The target is a type II toxin-antitoxin system PemK/MazF family toxin from Comamonadaceae.

Target sequence: MAIKFQPAPGTILNCDFHGFIVPEIVKTRQVVVLWKHKSNARLVYVVPLSTTAPHDPSLALELAGGPPILRQGQDQATRTWVKCDMVYTVSTERLSMPVNRASRRTASAPININISTPDLMAVRKLVAMALRLV

Starting binder sequence: GVSREVYVEEMEEILDGMKKVMAENPDSKDLKKIFRMSKEALQMLKDGASRKDIRKMLKKIDKAIKDGDIDMDTKMAVNSLLGNLNKDYNQ

Modelled complex:
């Protein structure tokens, strides 16, 4: 279910990239919110997470703790990167909260997950480098 | 290490975001309470309060969000605003 708010920078969300064209992302991926769009509350700037080693490691930030949300077949040793050279502007209609897995004690519920402030600062610096703004 | 000044700036942006949420929910006493607690957290950061004291205040804010008579989408918006700060201080 799509979020009904403009997420803050550093928030981790699912993003449905359907309708884009390969080699753009074309399926659902976790993203980190980079910045809010200044004039349109239904838009945000995002960068994707990936467990695939980046072609150019100098434009990606490896997350020291592995995937923020473990998916099937993953553990904390699984390597995960923020691909800072793949900046997208997306509608909040593409964005949904990650959910924890249902258990005997709890139903699935939305979870709030963020990267750290140092990691957000590093991501923004790498984006600036990727866009040749520095 | 992230400097205290970075966290002060981050908290100022958080408070600005909360003002927008409050404008959309002008009669919410619980959002006003959360805003006041968040302003106190900002002052604690400016005053050089210990990491432990900041964490305790953030836990109080989290409880106020959870217990508040606030719709789920609004709770998610506020949690998103506080997310980086909560991550850094609750590790």
């Amino acid at each position: 279910m799509a979020i009904k708010f403009q997420p803050a920078p550093g928030t981790i969300l699912n993003c449905d990239f359907h309708g884009f064209i390969v080699p753009e992302i074309v399926k659902t991926r976790q993203v980190v919110v980079l910045w809010k769009h200044k004039s349109n509350a239904r838009l945000v700037y995002v960068v994707p997470l990936s467990t695939t080693a980046p072609h150019d490691p100098s434009l990606a930030l490896e997350l020291a703790g592995g995937p923020p949300i473990l998916r099937q077949g993953q553990d904390q040793a699984t390597r995960t990167w923020v691909k800072c050279d793949m900046v997208y502007t997306v509608s909040t209609e593409r964005l949904s909260m990650p959910v924890n897995r249902a258990s005997r004690r709890t139903a699935s519920a939305p979870i709030n997950i963020n990267i750290s402030t140092p990691d957000l600062m590093a991501v923004r610096k790498l984006v600036a480098m990727a866009l040749r703004l520095v | 290490g992230v400097s205290r000044e970075v966290y002060v700036e981050e908290m100022e942006e958080i408070l600005d975001g909360m003002k927008k949420v409050m404008a959309e929910n002008p009669d919410s006493k619980d959002l006003k309470k959360i805003f006041r607690m968040s302003k106190e957290a900002l002052q604690m950061l400016k005053d050089g309060a210990s990491r432990k004291d900041i964490r305790k205040m953030l836990k109080k804010i989290d409880k106020a969000i959870k217990d508040g008579d606030i719709d789920m989408d609004t709770k998610m918006a506020v949690n998103s605003l506080l997310g980086n700060l909560n991550k850094d201080y609750n590790q």

Every structure and outcome described here is a computed prediction, and none has been measured in a laboratory.

For the binder carrying A77→M, association with the target is predicted to be strongly disfavored relative to the starting design, which serves as the baseline. A77, on the binder's fourth helix, rests against target F5. With methionine there, no reliable bound arrangement emerges. A methyl group lets a helix approach an aromatic ring closely, and the longer side chain may hold the two apart. The change is dropped.

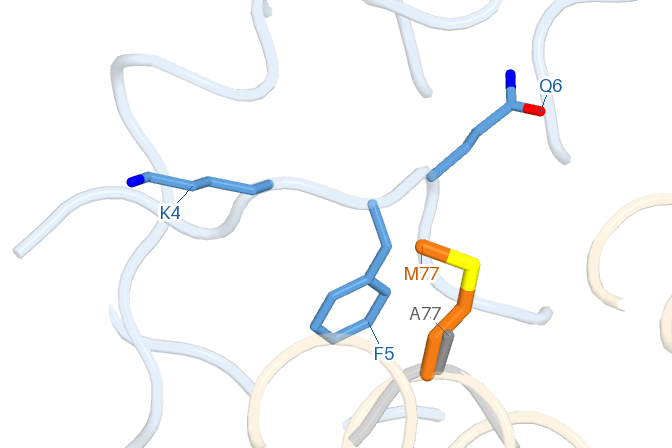
A77→M laid onto the earlier design's pose beside target K4, F5 and Q6, with the old side chain in gray, the new one in orange and target residues in blue. These views use one predicted model apiece and draw its polar contacts as dashes; some don't hold up in repeat predictions, and the text doesn't count them.

In terms of binding, M76→A presumably leaves the binder on par with the baseline. This neighboring methionine lies against target F5, M97 and P110, whereas alanine reaches only F5. Binder N84 also loses a hydrogen bond to the backbone of target I115. The tie suggests that the methionine's wider nonpolar contact adds little. With nothing gained, M76 stays.

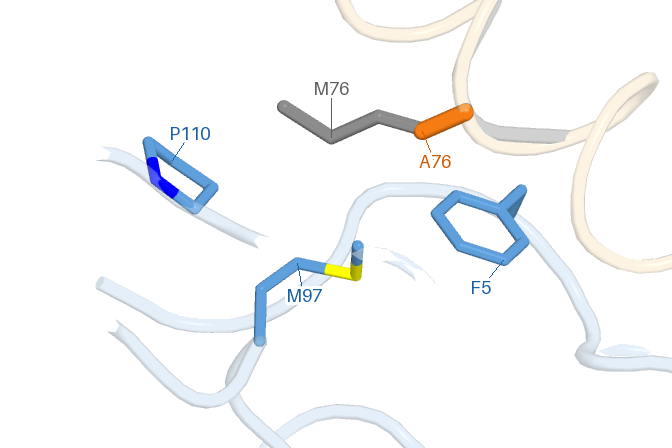
M76→A with target F5, M97 and P110.

The L81→K variant, modelled with the target, is seemingly a much weaker binder. L81, also on helix 4, only grazes target A8 and K36, yet the lysine variant has no dependable placement on the target. A positive charge near K36 could be repulsive, or the helix may need a nonpolar residue here for its own packing. Leucine is retained.

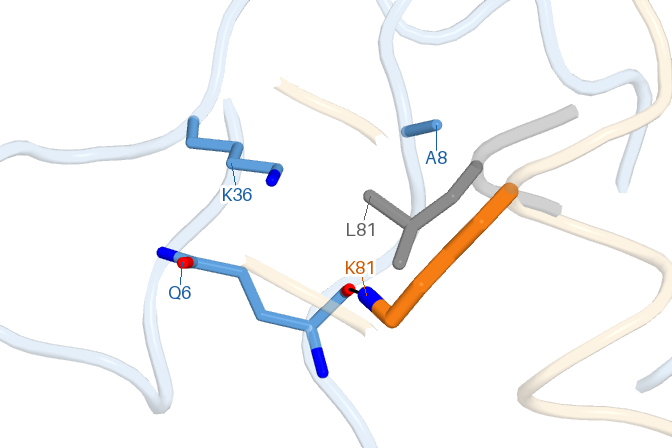
L81→K with target Q6, A8 and K36.

Against the baseline, A77→V likely loses on binding by a wide margin. Alanine's contact with target F5 again gives way to a complex that cannot be modelled with confidence. Valine is shorter than methionine but branches next to the backbone. The two results together suggest that there is little room for more than a methyl group, and A77 stays.

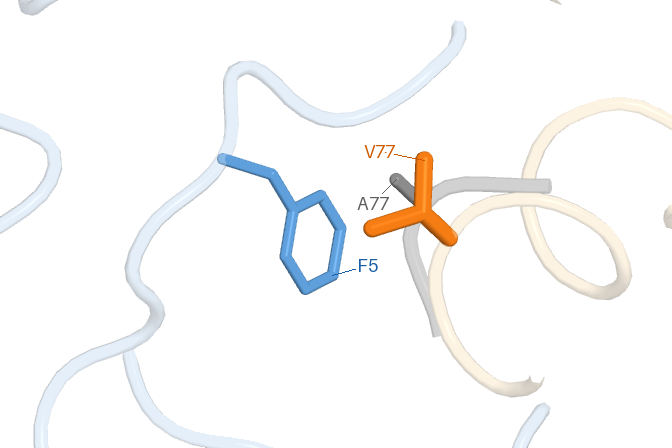
A77→V with target F5.

Y7→N, in the binder's first helix, is predicted to disfavor binding heavily. The tyrosine lies against target T117, and without it the binder finds no convincing position. A small polar amide probably cannot replace the broad surface of the ring, whether against the target or within the binder. The change is set aside.

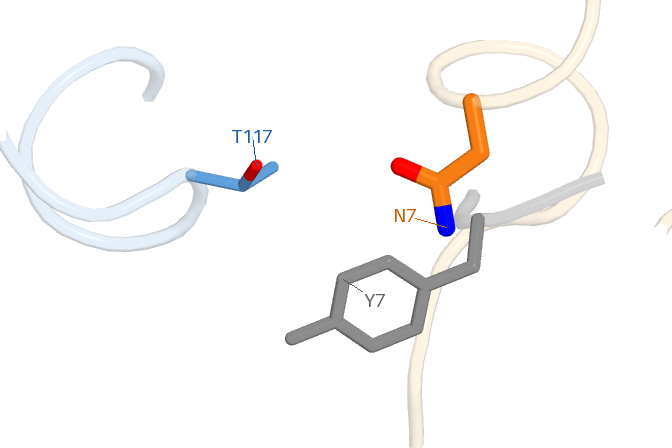
Y7→N with target T117.

The computed effect of K87→E on binding is severely detrimental. K87, near the end of helix 4, lies along the target loop formed by N114, I115 and S116. The glutamate variant yields no trustworthy complex. Glutamate offers less hydrocarbon to pack with, and its negative charge may be poorly suited to the loop's backbone carbonyls. Lysine stays.

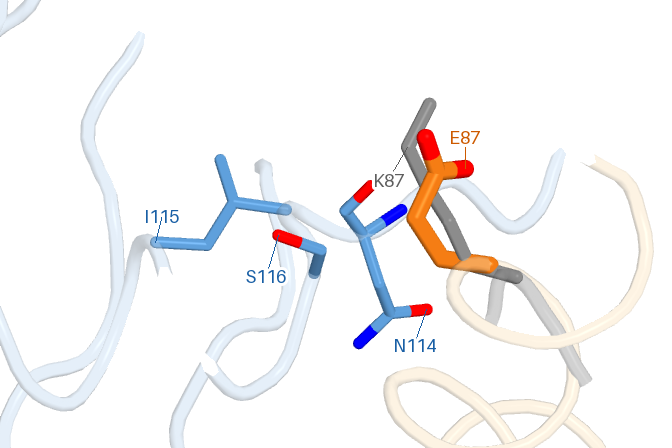
K87→E with target N114, I115 and S116.

With G83→L, the modelled association is far less favorable than the baseline's. This helix 4 glycine just brushes target N112 and N114, and leucine leaves the binding geometry unresolved. Sparse contact need not mean spare room: the absence of a side chain may be what allows the helix to lie so near the loop. Glycine is kept.

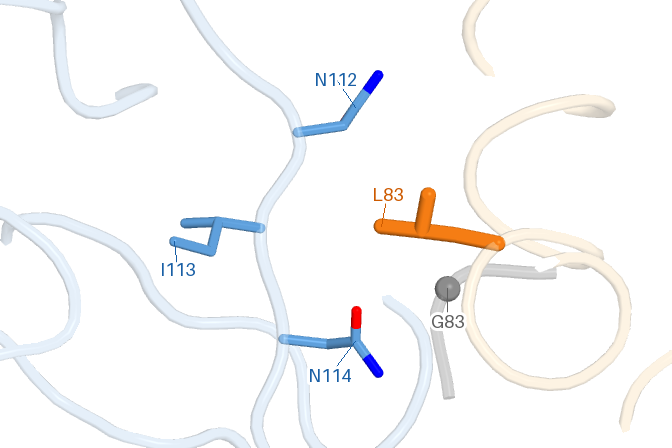
G83→L with target N112, I113 and N114.

In this step, S80→N presumably makes the binder superior to the baseline. The serine, midway along helix 4, hydrogen-bonds to target T11 and the backbone of A8. Asparagine keeps both bonds, adds one to target N112 and packs against F5. Its amide reaches farther than a hydroxyl and carries separate donor and acceptor groups, which plausibly lets it join the target's N-terminal segment to the N112 loop.

Elsewhere, binder D73 exchanges simple packing on target K4 for a salt bridge, binder V2 reaches target M121, and binder N79 loses its packing against N112. The N80 design becomes the baseline.

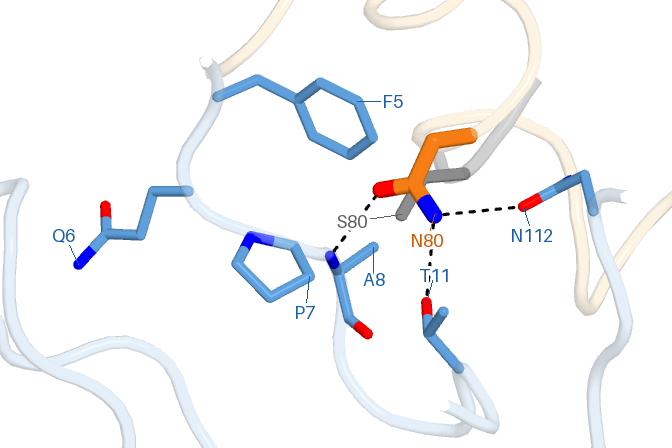
S80→N with target F5, Q6, P7, A8, T11 and N112.

Modelled in the complex, the L81→M variant appears no different as a binder. Leucine's faint contacts with target A8 and K36 disappear, and methionine makes no lasting ones. Binder N84 gains a hydrogen bond to the backbone of target P9, while binder V2 leaves target M121 and binder Y7 and E10 lose their contacts with T117. A flexible, uncharged side chain seems acceptable where lysine is not, but L81 stays.

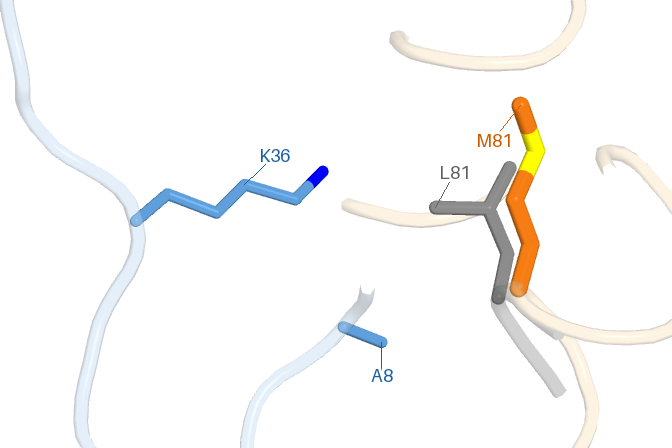
L81→M with target A8 and K36.

Set against the baseline, E13→Q likely loses on binding. E13, on helix 1, has only a marginal contact with target W35, and glutamine has no consistent target partner. The change removes a charge while preserving shape, but the contacts do not explain the decline. Glutamate is retained.

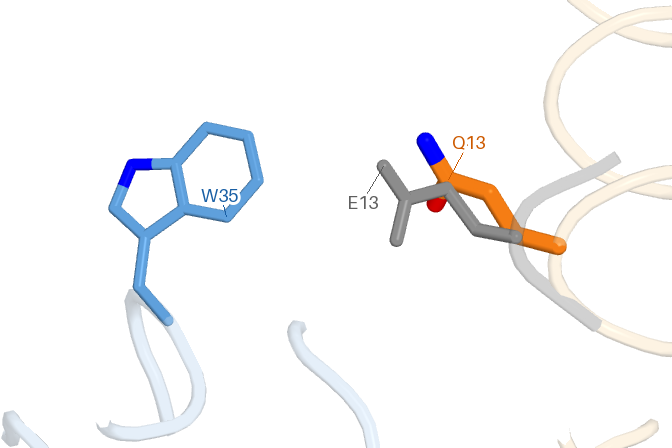
E13→Q with target W35.

L81→I is expected to disfavor binding. Like methionine, isoleucine gives up the light touch on target A8 and K36. Binder N84 again bonds to the backbone of target P9 and binder V2 leaves M121, but this time binder D88 loses its packing against target S116 and T117. Since methionine ties and isoleucine falls behind, nonpolar character alone seems insufficient, and branching beside the backbone may disturb the helix. L81 stays.

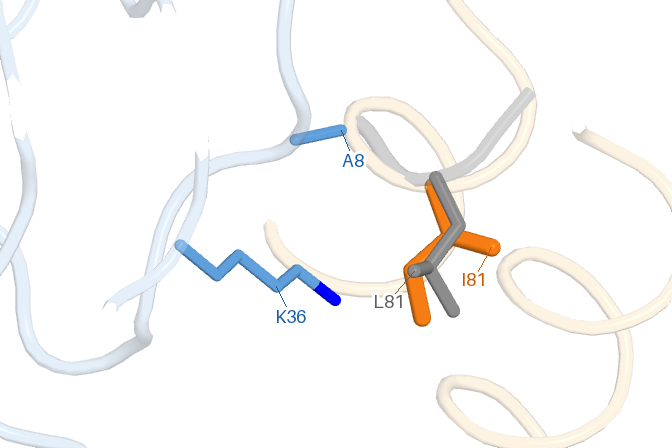
L81→I with target A8 and K36.

The predicted effect of Y7→V is detrimental. Valine does not sustain the tyrosine's contact with target T117. Binder V2 and D88 also lose their packing on target M121 and S116, respectively, although binder N84 gains the bond to the P9 backbone. Both a polar and a nonpolar replacement fare poorly here, which points to the size of the ring as the useful property. Tyrosine is kept.

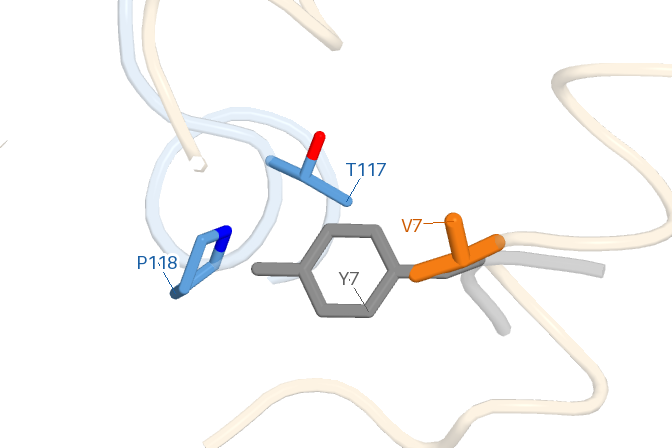
Y7→V with target T117 and P118.

For the binder carrying K87→R, predicted association is on par with the baseline. Arginine preserves lysine's packing along target N114, I115 and S116 and adds a hydrogen bond to the N114 backbone. That bond brings no evident gain, perhaps because it merely replaces one to water. Taken with the glutamate result, this suggests that a long, positive side chain suits the site. K87 remains.

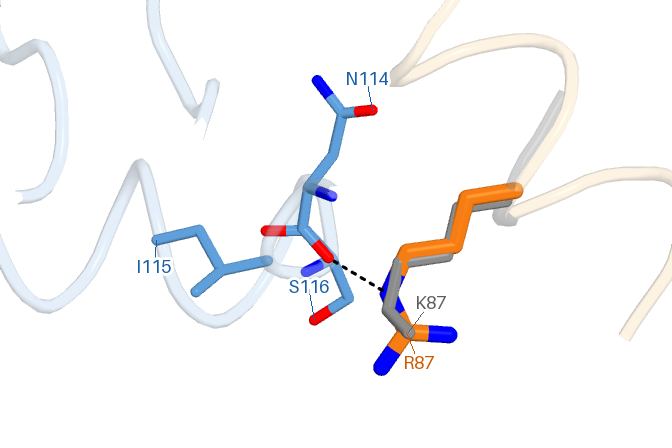
K87→R with target N114, I115 and S116.

As for N84→M, it presumably makes the binder far superior to the baseline. This helix 4 asparagine hydrogen-bonds to target N114 and the backbone of I115. Methionine gives up both bonds and instead packs against target N114, S116, T117 and L120, where the loop runs into a helix. A long, flexible chain covering this surface is apparently worth more than the short amide's polar contacts. M84 joins N80 in the baseline.

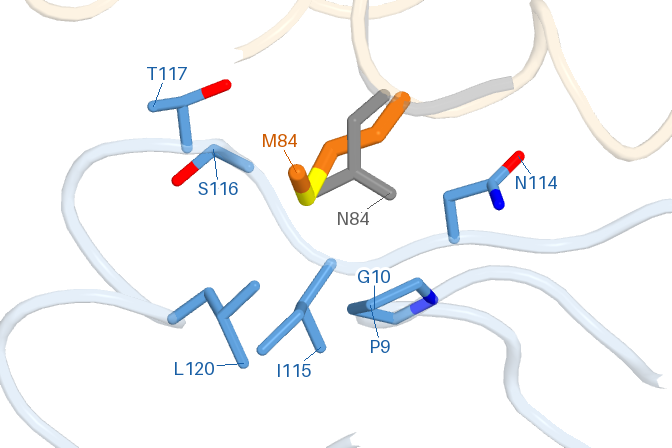
N84→M with target P9, G10, N114, I115, S116, T117 and L120.

The M84→R variant is, in the modelled complex, seemingly a stronger binder than that baseline. Arginine packs against the same target residues as methionine and adds hydrogen bonds to target T117 and the backbone of P9. Its hydrocarbon stem probably does the methionine's work while its guanidinium tip satisfies nearby oxygens. Binder N79 gains a backbone hydrogen bond to target N112, and binder D88 loses its packing on S116. R84 is carried forward with N80.

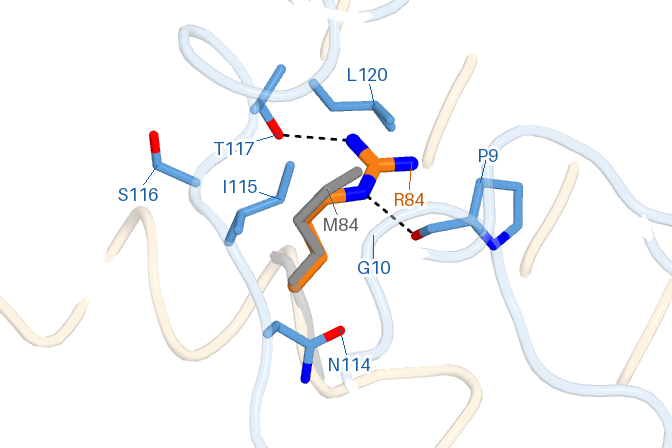
M84→R with target P9, G10, N114, I115, S116, T117 and L120.

Compared with the baseline, N80→H likely loses heavily on binding. Histidine keeps the bond to the target's A8 backbone and packs against F5, P7, A8 and T11, but the hydrogen bonds to T11 and N112 are gone. Binder A77 loses contact with target F5 and binder R84 its packing on T117, while binder D88 regains S116. The ring seems too bulky or rigid for a polar site that accepts serine and prefers asparagine. N80 stays.

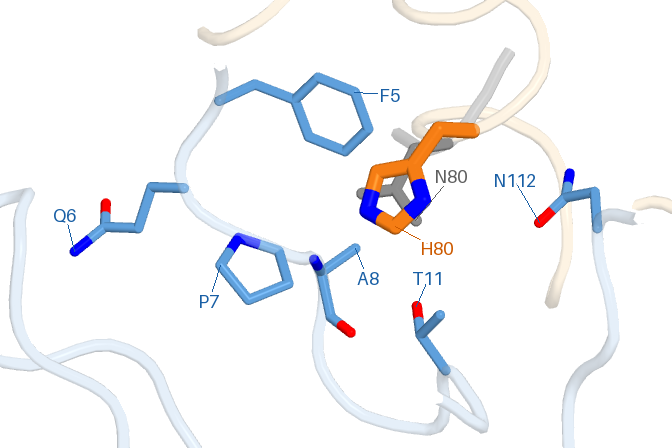
N80→H with target F5, Q6, P7, A8, T11 and N112.

R84→F is predicted to disfavor binding strongly. Phenylalanine only skims target N114 and T117, forfeiting arginine's close packing and both of its hydrogen bonds. Target T117 also loses its hydrogen bond with binder E10 and its packing with binder D88. Because methionine does well here, the problem is probably shape: a rigid ring cannot follow the surface as a flexible chain can. Arginine is kept.

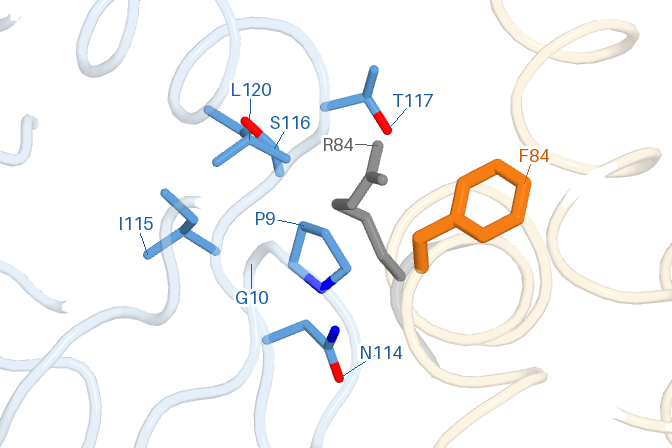
R84→F with target P9, G10, N114, I115, S116, T117 and L120.

The best design overall is S80→N + N84→R. It is predicted to bind far better than the starting design, and its interface is modelled with confidence.

Final binder sequence: GVSREVYVEEMEEILDGMKKVMAENPDSKDLKKIFRMSKEALQMLKDGASRKDIRKMLKKIDKAIKDGDIDMDTKMAVNNLLGRLNKDYNQ

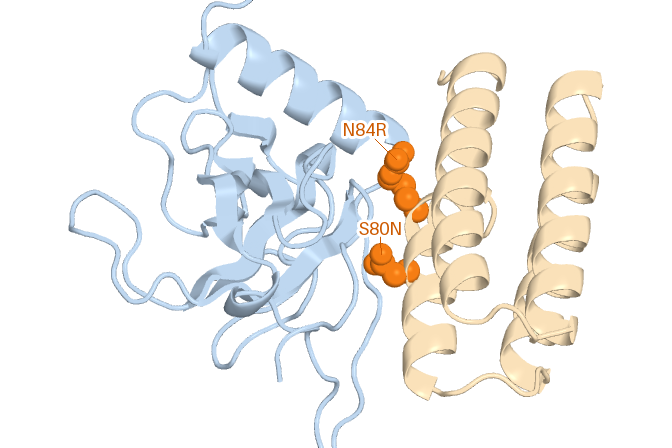
The whole final complex, with the target in pale blue, the binder in pale orange and the side chains that differ from the start as orange spheres.

For this target, the predictions favor a helix lying close against both the N-terminal segment and the stretch from N112 to L120. Binder position 80 does best with a compact amide that bonds to target A8, T11 and N112. Position 84 calls for a long, flexible side chain that reaches target L120, preferably with hydrogen-bond donors for P9 and T117. Position 87 suits lysine or arginine. Around target T117, the favored design keeps the ring of binder Y7 and the hydrogen bonds from binder E10 and D88. Binder D73 pairs with target K4, while the reach of binder M76 appears dispensable.

The predictions argue against enlarging binder A77 or G83, placing rings at 80 or 84, shrinking Y7 or making position 87 acidic. They also favor keeping E13, and leucine or methionine over lysine or isoleucine at 81, even though these positions hardly meet the target.